Scientist: This site on a bacterial DUF3347 domain-containing protein is mostly loops, with greasy methionines lying among charged side chains and exposed backbone. How can a helical minibinder cover the grease without stranding the polar groups?

The target is: MKNIILSILLVTFTIGSSNAQNTKVKSQFSIDKIVTNYLTLKNALTKDDAKSAASAGKVLYAAFNTVNVNSIDAKLKKDYLDIAESAKENAEHIGDNAGKIDHQREHFVSLSKDINDLIKLFGTKQKLYQDFCPMADDGKGAIWISEIKDIKNPYYGSKMLTCGSMRKAL

The starting binder is: QSKKEIRKEMIDEVAEIFKEWEEAKEKGEPLDKVREKFEELAEKYAKNEDQLKKFKRMLENPDDLDLNEVLDAFSDFLQ

A model of the two together, with the target as the first chain:
């Protein structure tokens, strides 16, 4: 009879803290299609192309309508629906104003805030940047979201294409 | 009407000087002329002497304009 007391504690300490980044990556629901269509719209505005911006606005509106809201985490569903309602309204107005780029850019202010809020809630797979122009929105300042580091201003296009700076990486 | 027209005129003037700033930066030219134009524009639009003095002091710093600080100052003039 041999009593062997082997106190080997094989406890793996997982120091990994789940936080906002984990929420961004692990969501079954993805905003990637919404973001891609927003970036198409942004890029049309950087080129002063109201027709392409209107087409992208309609595609973005339709992308929201394809979302299965039952796939969204229950804790985030209300926030998603509130943001999506605003984003859809602004995307629809952009789509309806193919000949009026100044009106499209007005709605793009609010749409950019909405997309920023969606990225904060759900994250994205791609690297994105929050940019800011202090002269946009009649001098109140406005943000946009970009896939590139270079500043290409959607509010002014060729008039002030490099107006602004990156506030932060998302 | 007149306030909205003044705001639009100021934004257009800032945009023109900003384009000159970009061209000078691309060519590697001194920014002294661009600085002077921003100062003249600030003399036209600053709401009070304190804004103007703060703006001019910001531009006294030597060789590097911080364009974001310049743009922020002009947005404050629109308040």
């Amino acid at each position: 009879m041999k009593n062997i007391i082997l106190s080997i504690l094989l406890v793996t300490f997982t120091i990994g803290s789940s936080n906002a980044q984990n929420t961004k990556v692990k969501s079954q629901f993805s905003i990637d299609k919404i973001v891609t269509n927003y970036l198409t719209l942004k890029n049309a505005l950087t080129k002063d192309d109201a027709k392409s911006a209107a087409s992208a606005g309609k595609v973005l509106y339709a992308a929201f309508n394809t979302v299965n809201v039952n796939s969204i985490d229950a804790k985030l569903k209300k926030d998603y629906l509130d943001i999506a309602e605003s984003a859809k309204e602004n995307a629809e107005h952009i789509g309806d104003n193919a000949g009026k780029i100044d009106h499209q850019r007005e709605h793009f202010v609010s749409l950019s805030k909405d997309i920023n809020d969606l990225i904060k809630l759900f994250g994205t797979k791609q690297k994105l940047y929050q940019d800011f122009c202090p002269m946009a929105d009649d001098g109140k300042g406005a943000i946009w979201i970009s896939e590139i580091k270079d500043i290409k201003n959607p509010y002014y296009g060729s008039k002030m294409l490099t107006c602004g700076s990156m506030r932060k990486a998302l | 009407q007149s306030k909205k027209e003044i705001r639009k005129e100021m934004i257009d003037e800032v945009a023109e000087i900003f384009k000159e700033w970009e061209e000078a930066k691309e060519k590697g030219e001194p920014l002294d002329k661009v600085r002077e134009k921003f100062e003249e524009l600030a003399e036209k639009y600053a709401k009070n002497e304190d804004q103007l003095k703060k703006f001019k002091r910001m531009l006294e710093n030597p060789d590097d304009l911080d364009l974001n600080e310049v743009l922020d100052a002009f947005s404050d003039f629109l308040q």

Colleague: Helix 1 of the binder sets Ile11 against the target's Met135, Asp138 and Tyr156, and Phe18 against Met160, while helix 4 reaches Pro134, Met135 and Gly139. All structures and binding effects here are computed, and none is measured.

Scientist: What does the first trial, F18Y in helix 1, do?

Colleague: The score is essentially unchanged, so Phe18 stays. Tyrosine keeps the contact with the target's Met160, leans on Thr162, and hydrogen-bonds to Thr162 and the Cys163 backbone. Those bonds may only repay the cost of shedding water.

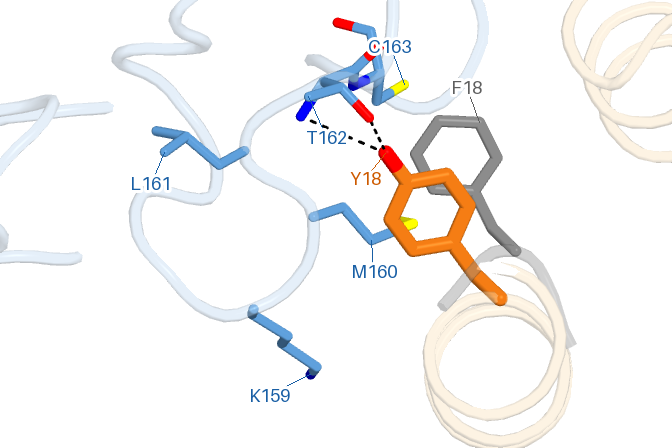
F18Y near the target's Met160, Thr162 and Cys163, with the old side chain gray, the new one orange and target residues blue. These views use one predicted model apiece and draw its polar contacts as dashes; some don't hold up in repeat predictions, and the text doesn't count them.

Scientist: And I11Y+F18Y, both in helix 1?

Colleague: That pair is inferior by the score, and no reliable binding pose emerges. Since F18Y alone is neutral, suspicion falls on Tyr11, whose ring may not fit where isoleucine meets the target's Met135, Asp138 and Tyr156.

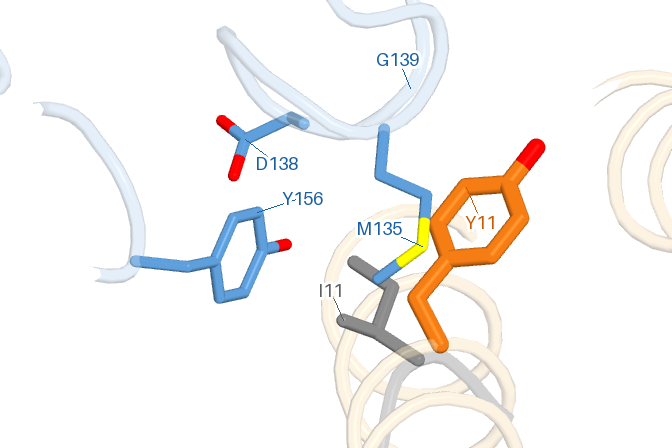
I11Y beside the target's Met135, Asp138 and Tyr156.

Scientist: What about L71R in helix 4?

Colleague: The modelled interaction gets weaker. Leucine rests on the target's Pro134 and Met135, whereas the arginine variant has no dependable placement. A charge is probably unwelcome on that nonpolar patch.

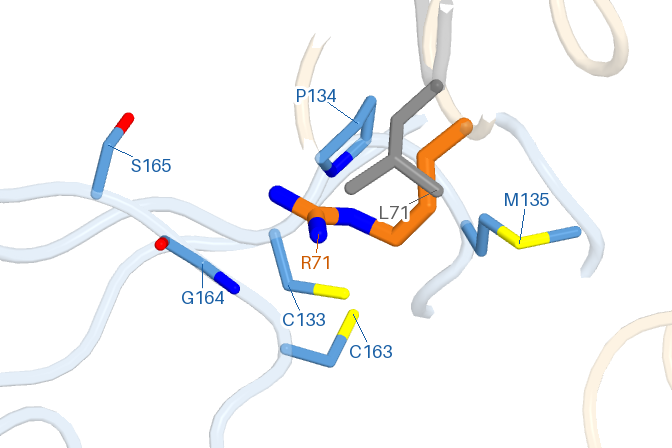
L71R by the target's Pro134, Met135 and Cys163.

Scientist: How does K54A in helix 3 fare?

Colleague: It is superior by the score and becomes the working design. Neither side chain steadily touches the target. Elsewhere, the binder's Arg7 loses its hydrogen bond to the Asp138 backbone, Val14 leaves Met135, and Ala15 leaves Lys159. The contacts don't explain the gain.

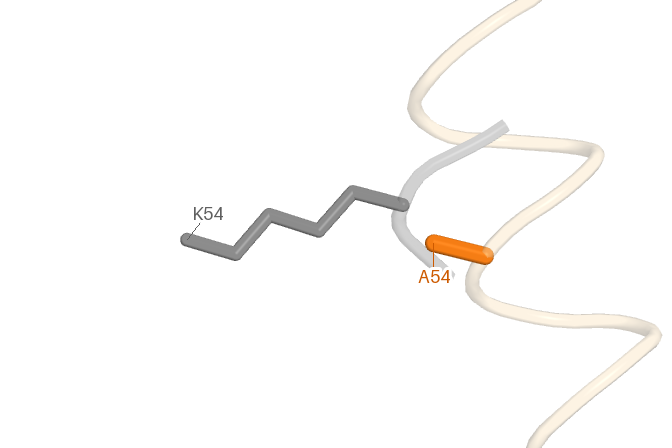
K54A, with no target residue close enough to draw.

Scientist: Then E16P+L71M+S75A, spanning helices 1 and 4?

Colleague: The modelled interaction gets stronger, and all three carry forward. Position 16 has no stable target contact either way. Met71 lies against the target's Met135 and Cys163, as leucine does in the preceding design, and Ala75 keeps serine's contact with Pro134. Flexible methionine and nonpolar alanine may suit that surface, while proline usually strains a helix, but no mutation can be credited individually.

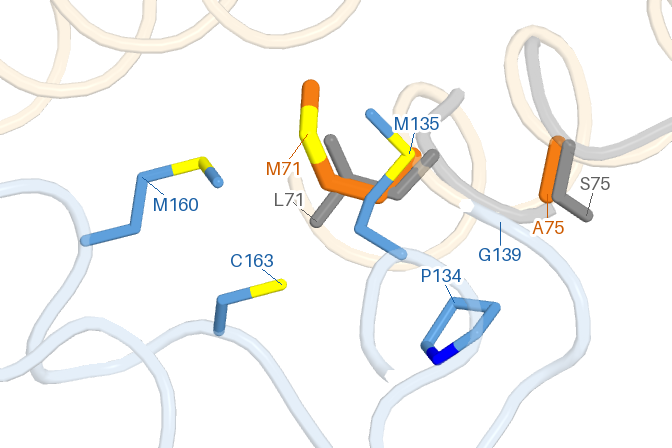
L71M and S75A near the target's Pro134, Met135 and Cys163.

Scientist: What happens with M10R+A15D+D72E, in the same two helices?

Colleague: By the score it is far inferior, with no trustworthy pose. In the working design, the binder's Met10 touches Met135, Ala15 touches Met160, and Asp72 touches Pro134. Putting charges against both target methionines is a plausible cause, though the mutations aren't separated.

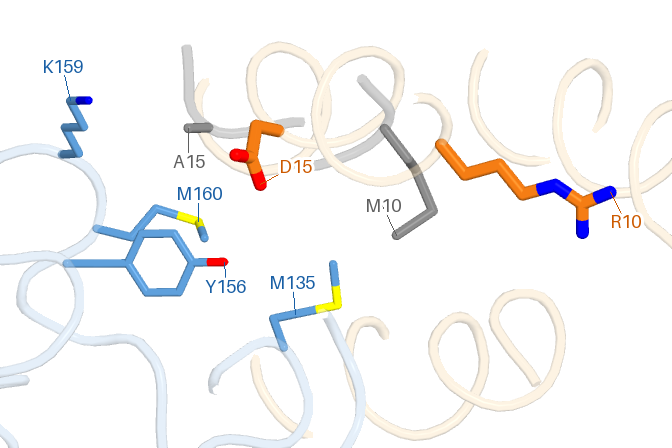
A15D and M10R near the target's Met135, Lys159 and Met160.

Scientist: Back in helix 1, what about F18I?

Colleague: The modelled interaction becomes much weaker. Phenylalanine here spans the target's Met160, Thr162 and Cys163, but isoleucine only grazes Met160. A new contact between the binder's Lys4 and Asp138 doesn't compensate. With tyrosine tolerated, I infer that this position needs an aromatic ring's reach.

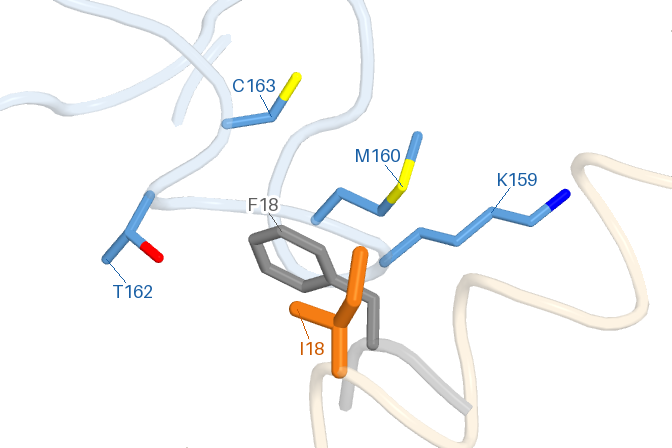
F18I facing the target's Met160, Thr162 and Cys163.

Scientist: And D72V in helix 4?

Colleague: The score holds about level, so it isn't adopted. Valine sits against the target's Pro134 just as aspartate does, suggesting that this contact is fairly indifferent to charge.

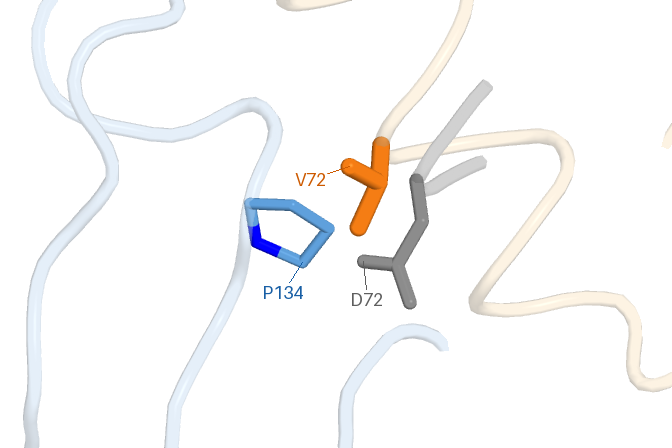
D72V next to the target's Pro134.

Scientist: What comes of I11M in helix 1?

Colleague: A large weakening of the modelled interaction. Methionine keeps the contact with the target's Met135 but loses Asp138 and Tyr156. Being hydrophobic apparently isn't enough, and isoleucine's compact, branched shape may matter.

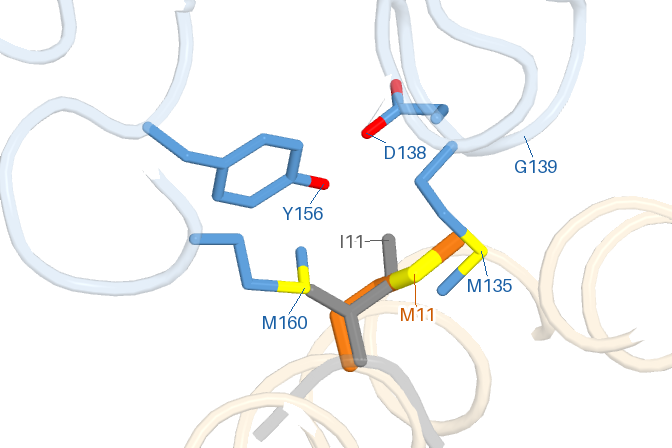
I11M among the target's Met135, Asp138 and Tyr156.

Scientist: And I11H at the same position?

Colleague: It is far inferior by the score. Isoleucine's contacts with the target's Met135, Asp138 and Tyr156 give way to an uncertain pose. A flat, polar ring seems a poor replacement, consistent with the tyrosine result.

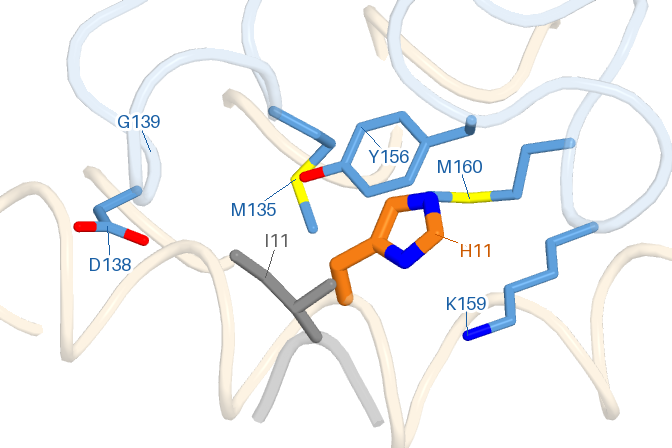
I11H laid onto the earlier design's pose, near the target's Met135, Asp138 and Tyr156.

Scientist: How about R35K+D72V, in helices 2 and 4?

Colleague: There is no real change in the score, and neither is kept. Position 35 remains positive and without a lasting target contact. Val72 again takes over the contact with Pro134, while the binder's Ile11 slips off Met135.

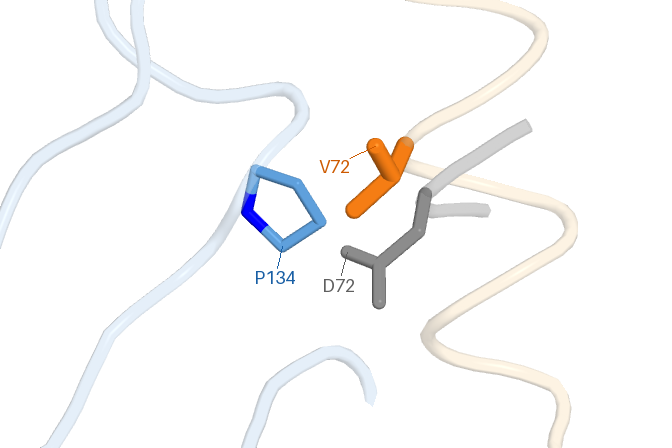
D72V against the target's Pro134.

Scientist: What about L31K+K53E, in a loop and helix 3?

Colleague: The modelled interaction stays much the same, as does the working design. Neither position engages the target consistently before or after, which may be why the altered charges matter little.

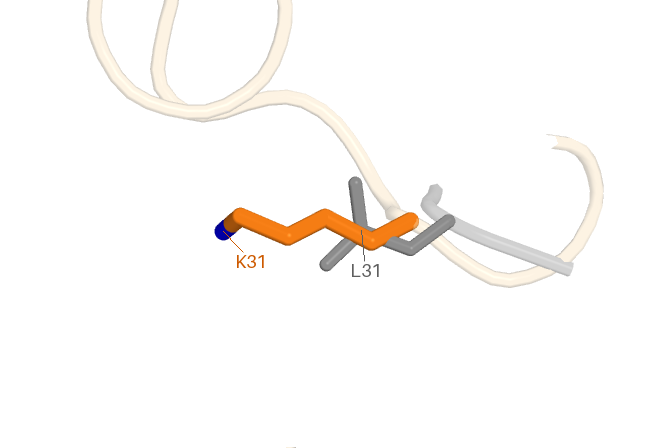
L31K, with no target residue near enough to show.

Scientist: And L67I in helix 4?

Colleague: This one is superior by the score and joins the working design. Neither isomer makes steady target contact. However, the binder's Glu22 gains a hydrogen bond to the Thr162 backbone, while Asn68 loses its hydrogen bond and packing with Gly164. The altered branching might shift how the helices sit.

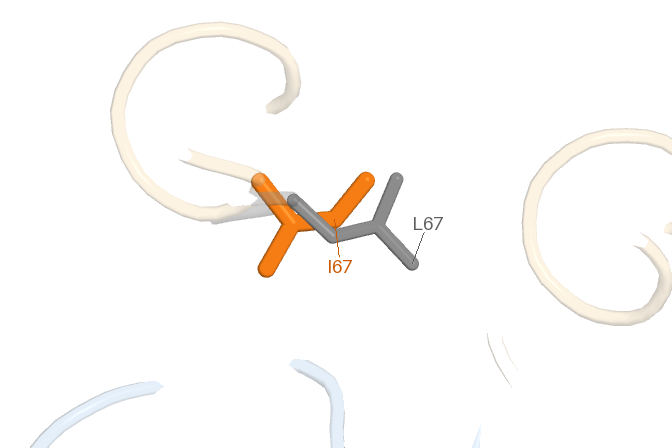
L67I, with no target residue within drawing range.

Scientist: What does M58A+D72V do, in helices 3 and 4?

Colleague: It strengthens the modelled interaction, so both are kept. Position 58 has no regular target contact either way, and position 72 stays on Pro134. The binder's Asp12 gains a salt bridge with Lys159, Ala75 reaches Gly139 and Leu78 reaches Met135, while Lys19 loses a hydrogen bond to the Ser158 backbone. D72V is neutral earlier, hinting at an indirect effect of Ala58, but M58A is never tried alone.

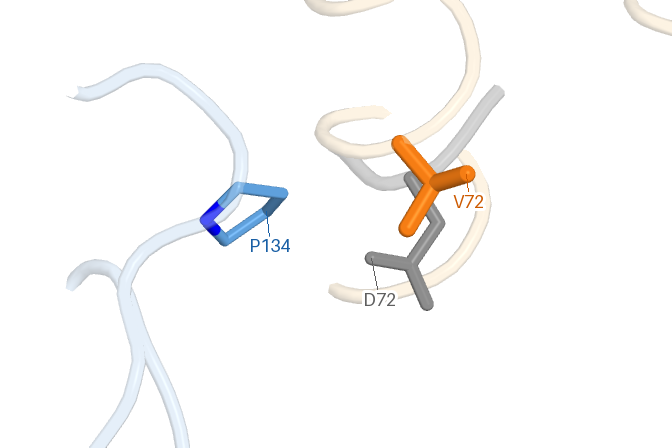
D72V alongside the target's Pro134.

Scientist: And K27A in helix 1?

Colleague: The score hardly moves, and Lys27 remains. Neither residue has a persistent target contact, so the charge appears dispensable.

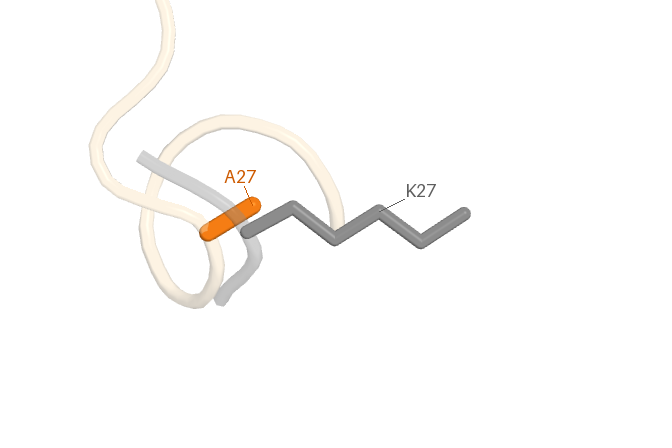
K27A, with no target residue close enough to appear.

Scientist: What about L31K+E60K, in the loop and helix 3?

Colleague: The modelled interaction is about equal, so neither is retained. Neither position holds a target contact before or after. The binder's Val14 regains Met135, without evident benefit.

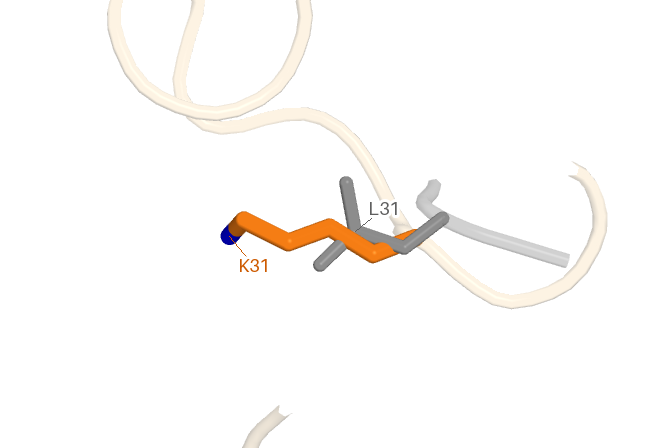
L31K, with no target residue nearby to draw.

Scientist: Which design comes out best overall?

Colleague: The one carrying E16P+K54A+M58A+L67I+L71M+D72V+S75A. It is far superior to the start by the score, and its interface is confidently predicted.

Its sequence is: QSKKEIRKEMIDEVAPIFKEWEEAKEKGEPLDKVREKFEELAEKYAKNEDQLKAFKRALENPDDLDINEVMVAFADFLQ

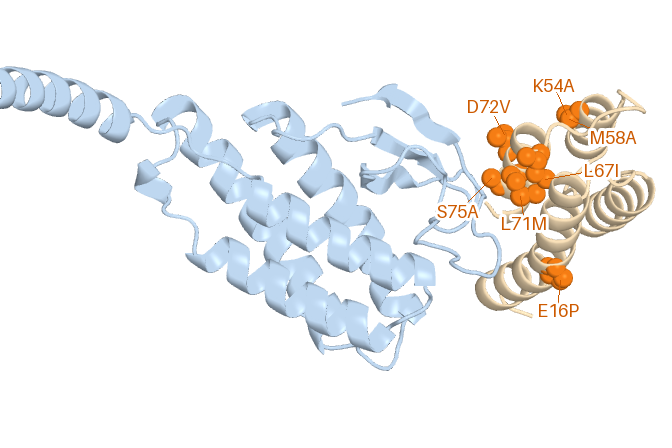
The final complex, with the target pale blue, the binder pale orange and side chains that differ from the start as orange spheres.

Scientist: So what does this target want from a binder?

Colleague: In helix 1, the predictions favor branched Ile11 against the target's Tyr156 and an aromatic residue at 18 across Met160, Thr162 and Cys163. Polar partners flank them: Arg7 pairs with the target's Asp138, Asp12 with Lys159, and Glu22 hydrogen-bonds to Thr162.

In helix 4, they favor a nonpolar face, with Met71, Val72, Phe74, Ala75 and Leu78 covering the target's Pro134, Met135, Gly139 and Cys163, and Gln79 just beyond bonding to the Gly139 backbone. Ala54, Ile67 and possibly Ala58 seem to help indirectly. The predictions argue against rings or methionine at 11, isoleucine at 18, arginine at 71 and, less certainly, charges at 10 and 15 facing the target's methionines.